# A nanobody against a BON domain-containing protein

The starting design is a nanobody (VHH) that sits against a helix and a nearby strand of its target, a BON domain-containing protein from Phenylobacterium.

Target sequence, possibly a single domain of the protein: MPELAIYPISDLRIRVEVQDRLRHTPGLDASDIEVKVDHCEVRLGGVVWSDADALRAVAVAVAVDGVKRVKNTLLVQAKRGGMGTGFLAP

Starting nanobody: EVQLVESGGGQVETGGSLRLSCQASGSISSLEFVAWFRQRPGKEREFVATIKISDGSTTYGSSVKGRFTISRDNAKSTVYLQMNSLKPEDTAVYYCYAQSSEGSSWGQGTQVTVSS

Predicted starting complex, target first:
Amino acid sequence: MPELAIYPISDLRIRVEVQDRLRHTPGLDASDIEVKVDHCEVRLGGVVWSDADALRAVAVAVAVDGVKRVKNTLLVQAKRGGMGTGFLAP
Amino acid sequence: EVQLVESGGGQVETGGSLRLSCQASGSISSLEFVAWFRQRPGKEREFVATIKISDGSTTYGSSVKGRFTISRDNAKSTVYLQMNSLKPEDTAVYYCYAQSSEGSSWGQGTQVTVSS
Repeated sequence: MPELAIYPISDLRIRVEVQDRLRHTPGLDASDIEVKVDHCEVRLGGVVWSDADALRAVAVAVAVDGVKRVKNTLLVQAKRGGMGTGFLAP
Repeated sequence: EVQLVESGGGQVETGGSLRLSCQASGSISSLEFVAWFRQRPGKEREFVATIKISDGSTTYGSSVKGRFTISRDNAKSTVYLQMNSLKPEDTAVYYCYAQSSEGSSWGQGTQVTVSS
């Protein structure tokens, strides 16, 4: 059994699980979050709408089994949409 | 690898206060961030608070914001969680988590029980 195959499988599992947990985190818009994993280090990139959302995304990734570190490279931008904008039901 | 030991848990009445401590085996000044998580009965581990060591910035879970305060004392290699206005829903095992350039560590947890 080749022992060198362990790294890609672990990173893939971590990436998939981080992505899944972010998608299912209540109150977090994860649609613009990019997840990269290398040697069990998770790097979060892309865009979120508040500092609280950025730190929540980091906390989600931290809790995934096997993660050694989480690097936060998320850009925090002001909310889109504002008062006076109509909305539709889901 | 940094070792973390939580303390300060215990039983307290609704409306009361507790301060949890998380003592690191080495200096916390080299850590990237320290966080508190909790696991309530029958629930998954959830985020409570974090402090970024380089600039001291903090954030909180929505259920504790305004009631809990995370802080640090570099000289004592310790991070604190001040918990005020405690509710029965805050009953949980509280875990400290730290991340450095070399990896991450969890503490073993400390029980907090808030009675009615």

Numbering runs sequentially along each chain rather than by an antibody scheme, and residues are the nanobody's unless marked as the target's. Along the helix, Thr50 and Thr59 of CDR2 rest on target Leu55, and Phe33 of CDR1 meets target Val58. Framework residues Phe37 and Phe47 cover target Ala59, while Phe37, Trp106 and CDR3's Tyr97 gather around target Val62. At the strand, Gln99 of CDR3 lies against target Arg69 and hydrogen-bonds to the backbone of target Val70.

All structures and changes in binding here come from computation, not experiment. Each step mutates the working design, meaning the best one so far.

## CDR3 and CDR1 near the target's strand

Step 1. Gln99 holds the target's strand, and its neighbour Ser100 only grazes target Arg69. What happens with Gln99Glu and Ser100Asp together?

Result: Predicted affinity is lower, and both mutations are dropped. Acidic side chains might seem suited to a nearby arginine, but the variant has no reliable modelled position on the target. Neither mutation can be blamed individually.

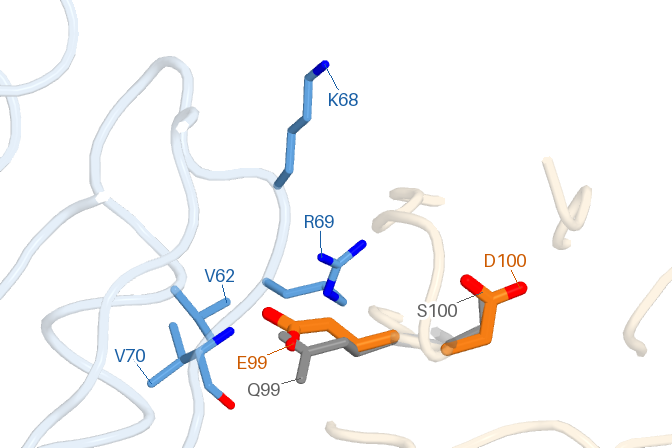
Gln99Glu and Ser100Asp are overlaid on the earlier pose, with old side chains in gray, new ones in orange, and target Val62, Lys68, Arg69 and Val70 in blue. Dashes in these pictures mark polar contacts in a single prediction; the text follows the consensus of the predictions, so the two can differ.

Step 2. Ser100 lies at the fringe of target Arg69. How does Ser100Asn fare alone?

Result: Predicted affinity is about the same, so serine stays. The backbone of Asn100 hydrogen-bonds to target Arg69, and Gln99 gains packing against target Val70. Added contacts need not bring a net benefit.

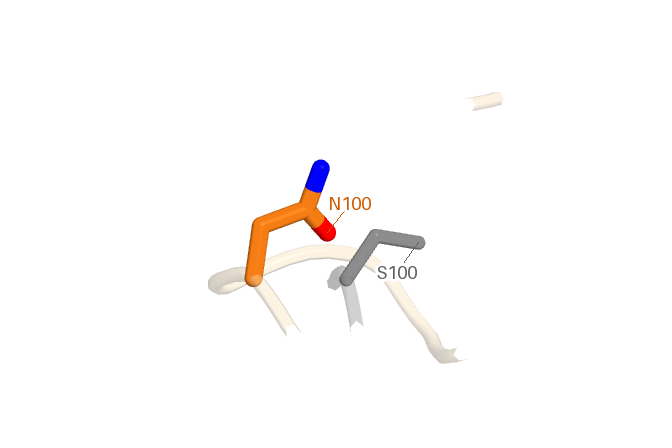
Ser100Asn is shown with no target residue close enough to draw.

Step 3. Ser104 in CDR3 lightly brushes Val67 and Lys68 in a target loop. What does Ser104Arg do?

Result: The mutation lowers predicted affinity and is discarded. No dependable pose emerges. A long, positive side chain may lack room here, or be repelled by target Lys68 and Arg69.

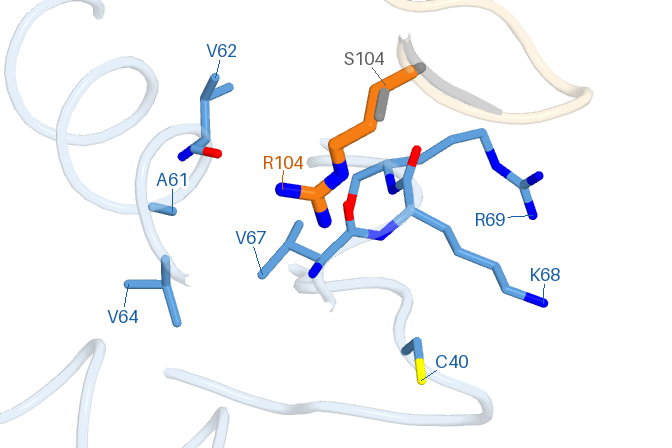
Ser104Arg is overlaid on the earlier pose among target residues including Val62, Val67, Lys68 and Arg69.

Step 4. Ile28 in CDR1 has no consistent contact with the target. Does Ile28Leu make a difference?

Result: Predicted affinity is essentially unchanged, and Ile28 remains. Leucine makes no lasting contact either, as seems reasonable for a conservative swap outside the interface.

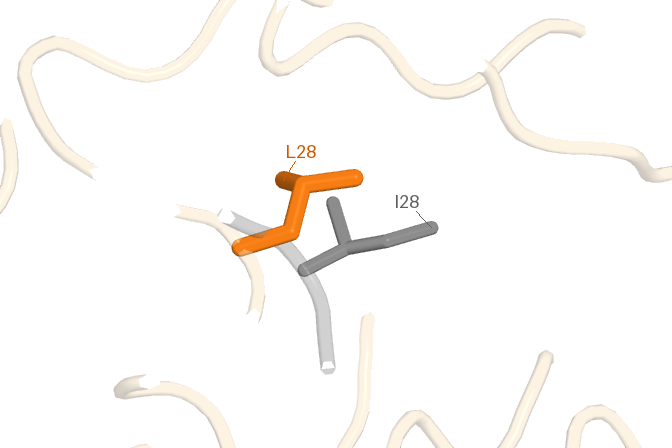
Ile28Leu appears without any target residue in drawing range.

Step 5. Glu32 in CDR1 and Ser101 in CDR3 each make marginal contact with target Arg69. What follows from Glu32Tyr with Ser101Asn?

Result: The pair gives lower predicted affinity and is set aside. The variant cannot be placed with confidence. Losing a negative charge near the target's arginine could matter, but that effect is not separated from the change at position 101.

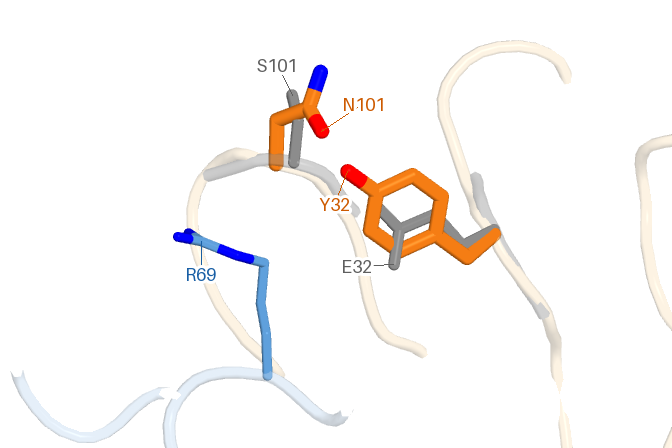
Glu32Tyr and Ser101Asn are overlaid on the earlier pose beside target Arg69.

Step 6. Ser101Gly removes a side chain from a residue that just reaches target Arg69. How does the design respond?

Result: Predicted affinity holds roughly level, and the mutation is not adopted. The glycine backbone hydrogen-bonds to target Arg69, and Thr59 picks up contact with target Arg56. The serine side chain appears to contribute little.

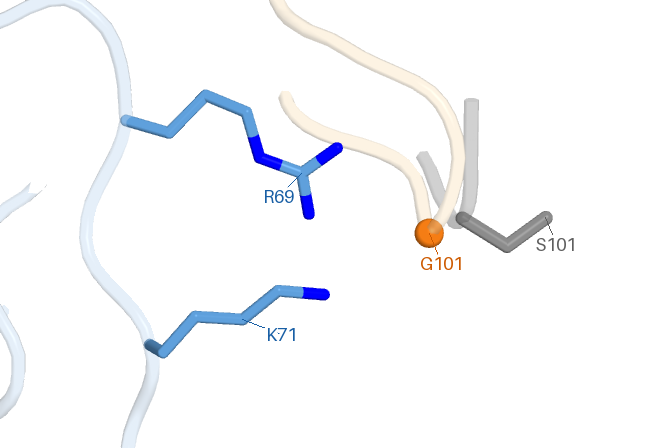
Ser101Gly is shown near target Arg69 and Lys71, with the old binder laid onto the new pose.

## The helix face and its borders

Step 7. Tyr97 leans on target Val62, while Ser100 skims target Arg69. What is the effect of Tyr97Glu plus Ser100Ala?

Result: Predicted affinity falls, leaving the working design as it was. There is no trustworthy pose to inspect. Putting a charge against the target's nonpolar valine is a plausible cost, though the alanine may also contribute.

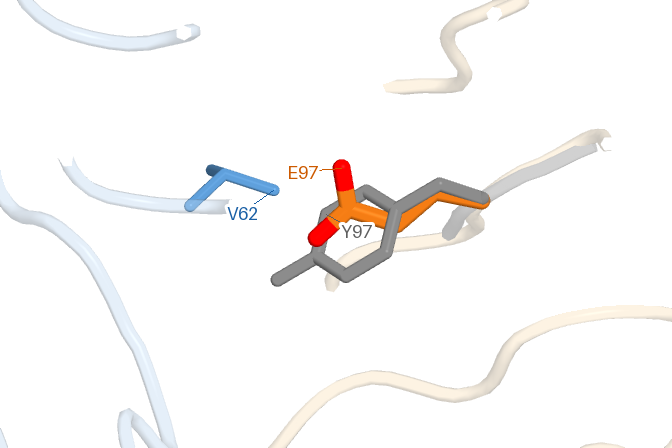
Tyr97Glu is overlaid on the earlier pose next to target Val62.

Step 8. Thr50 rests on target Leu55, and Ser104 faintly contacts target Val67 and Lys68. How do Thr50Tyr and Ser104Arg perform together?

Result: With lower predicted affinity and no reliable pose, the variant is dropped. Ser104Arg is already unfavorable alone, so this says little about tyrosine at position 50.

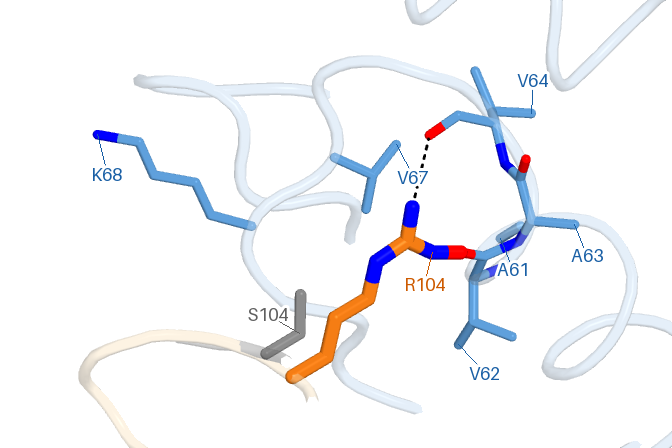
Ser104Arg is shown with target Ala61, Val62, Ala63, Val64, Val67 and Lys68.

Step 9. Gly103 in CDR3 makes glancing contact with target Lys68 and Arg69. What comes of Gly103His?

Result: Predicted affinity is higher, and His103 joins the working design. The histidine itself only grazes target Arg69. However, the backbone of Ser101 now hydrogen-bonds to target Lys71, and Ser104 settles against target Arg69. The benefit may be indirect, with the loss of a flexible glycine favoring a loop shape that fits the strand.

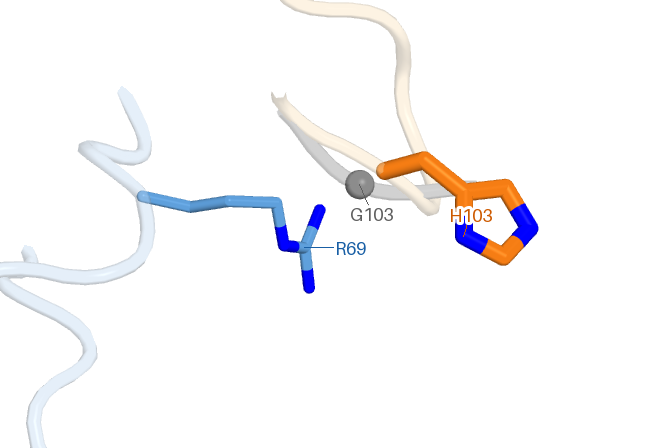
Gly103His is shown beside target Arg69, with the old binder laid onto the new pose.

Step 10. Ser57 in CDR2 scarcely reaches target Leu55. What does Ser57Leu change?

Result: Predicted affinity is far higher, and the mutation is carried forward. Leu57 packs against Asp51, Ala52 and Leu55 of the target helix. The larger, nonpolar side chain probably buries surface that serine leaves exposed, extending the hydrophobic interface.

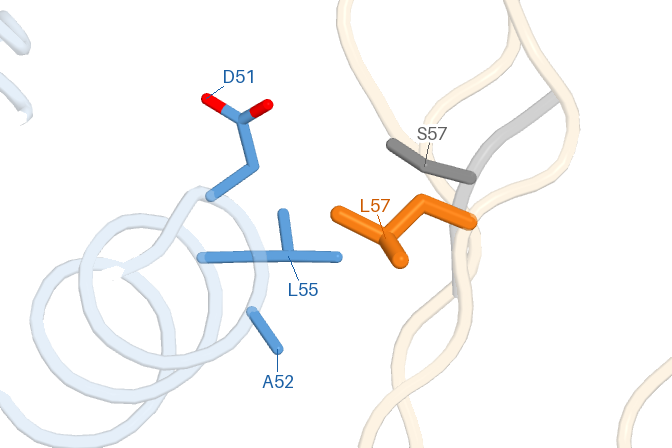
Ser57Leu is shown with target Asp51, Ala52 and Leu55.

Step 11. Tyr97 still lies against target Val62. How does Tyr97Ser affect the design?

Result: Predicted affinity drops sharply, so the serine is rejected. Ser97 hardly reaches target Val62. A small polar residue likely leaves a gap where the ring covered the valine.

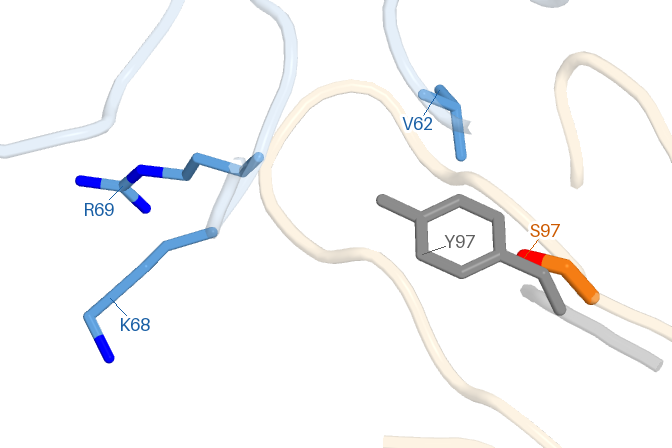
Tyr97Ser is shown with target Val62, Lys68 and Arg69.

Step 12. Thr58 in CDR2 brushes target Leu55, and Tyr97 covers target Val62. What about Thr58Ser combined with Tyr97Ile?

Result: The pair raises predicted affinity, and both enter the working design. Ser58 still only brushes target Leu55, and Ile97 keeps the packing against target Val62. Elsewhere, Phe33 and Thr50 gain contact with target Ala59, and Phe47 with target Arg56. Phe37 loses its packing against target Val62, as does Leu57 against target Ala52, and a hydrogen bond from the backbone of Arg45 to target Arg21 disappears. Position 97 seems to need nonpolar bulk rather than a ring specifically, though the gain cannot be assigned to either mutation alone.

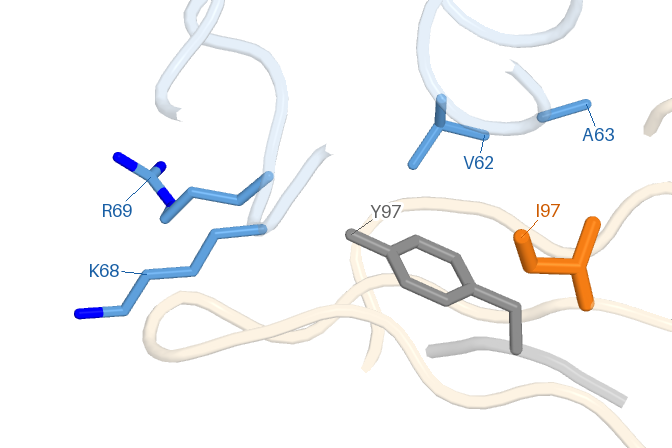
Tyr97Ile is shown with target Val62, Ala63, Lys68 and Arg69.

## CDR3 along the target's loop

Step 13. In the working design, Ser104 now hydrogen-bonds to the backbone of target Lys68 through both its own backbone and its side chain. What happens with Ser104Trp?

Result: Predicted affinity is far lower, and Ser104 stays. The variant finds no convincing pose. Tryptophan lacks serine's hydroxyl, and its bulk probably keeps the backbones from meeting.

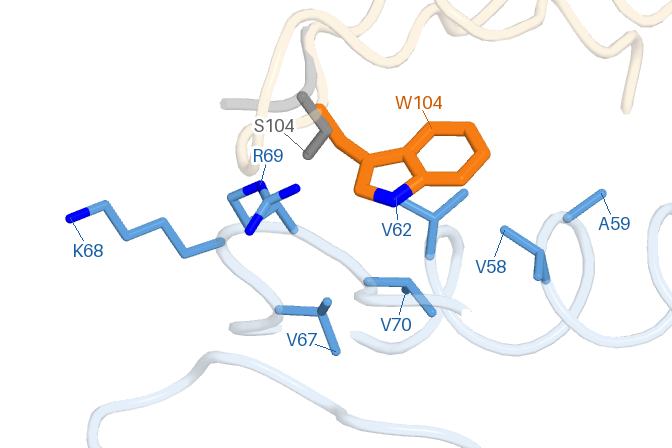
Ser104Trp is overlaid on the earlier pose among target residues including Val58, Val62, Lys68 and Val70.

Step 14. Ile97 sits against target Val62, and Ser104 bonds to the backbone of target Lys68. Where do Ile97Pro and Ser104Glu lead?

Result: A large fall in predicted affinity rules the pair out. The pose is too uncertain to show why. Proline could distort the nanobody strand leading into CDR3, and glutamate may fit poorly against the target's backbone, but their effects are not separated.

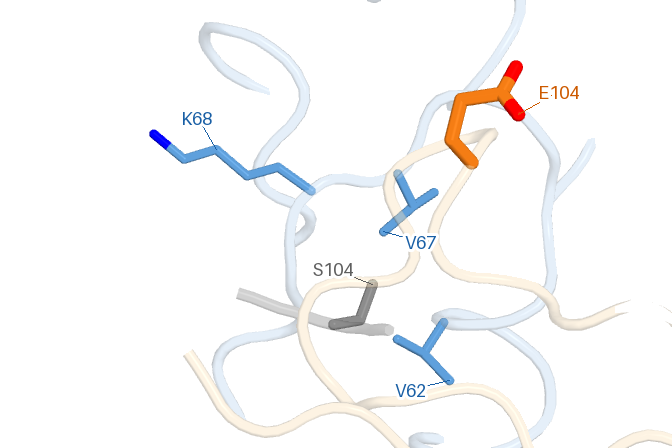
Ser104Glu is overlaid on the earlier pose with target Val62, Val67 and Lys68.

Step 15. Glu102 in CDR3 has only slight contact with target Arg69. What does shortening it through Glu102Asp do?

Result: Predicted affinity hardly moves, and Glu102 is retained. Asp102 skims target Lys68 and Arg69. Keeping the same charge at a peripheral position presumably changes little.

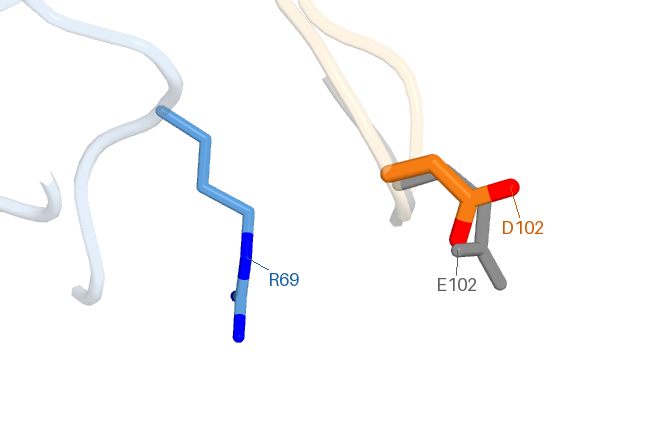
Glu102Asp is shown beside target Arg69.

## CDR1 over the helix

Step 16. Phe33 now spans target Leu55, Val58, Ala59 and Val62. How does Phe33Glu fare?

Result: Predicted affinity is much lower, and phenylalanine is kept. The nanobody is modelled in a different pose, where Glu33 hydrogen-bonds to target Ser10 and lies against target Leu12. The helix's nonpolar face probably cannot accommodate a charge in place of the ring.

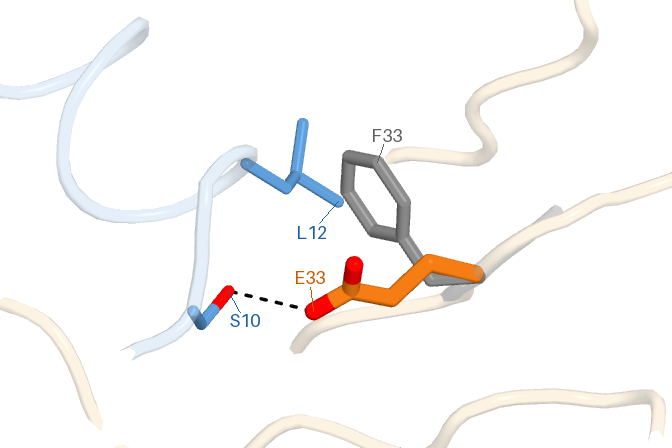
Phe33Glu is shown with target Ser10 and Leu12, with the old binder laid onto the new pose.

## The whole interface

The best design carries Ser57Leu, Thr58Ser, Tyr97Ile and Gly103His. Its predicted affinity is far higher than the starting design's, and its interface is modelled with confidence.

Final nanobody: EVQLVESGGGQVETGGSLRLSCQASGSISSLEFVAWFRQRPGKEREFVATIKISDGLSTYGSSVKGRFTISRDNAKSTVYLQMNSLKPEDTAVYYCIAQSSEHSSWGQGTQVTVSS

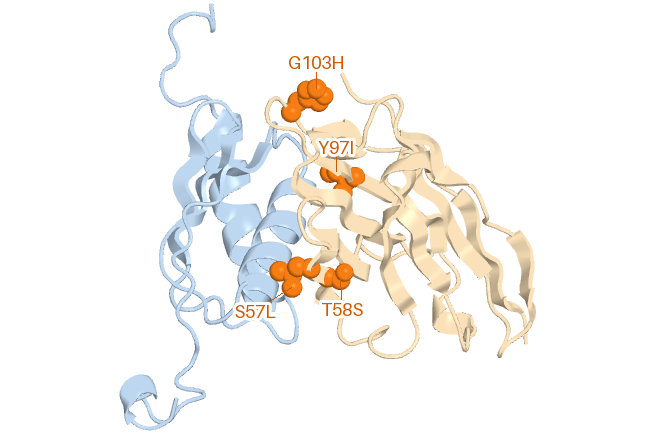
The final complex shows the target in pale blue and the nanobody in pale orange, with side chains that differ from the start as orange spheres.

The predictions favor broad nonpolar coverage of the target helix, especially its Leu55, Ala59 and Val62. Aromatic Phe33 spans that face, supported by Phe37, Phe47, Thr50 and Trp106. Leucine at position 57 extends the coverage toward target Asp51 and gives the largest predicted gain. Position 97 suits a substantial hydrophobic side chain, such as isoleucine or tyrosine, against target Val62.

Beside the helix, the favored design makes hydrogen bonds to the target's backbone, from Gln99 to target Val70 and from small, polar Ser104 to target Lys68. Histidine is preferred to glycine at position 103, perhaps for loop shape. Salt bridges link Glu32 to target Arg69 and Arg45 to target Asp65, although no step isolates their value.

The predictions argue against an acidic residue at position 33, a small polar one at 97, and bulky ones such as arginine or tryptophan at 104. They also disfavor making positions 99 and 100 acidic together, despite the target's nearby arginine.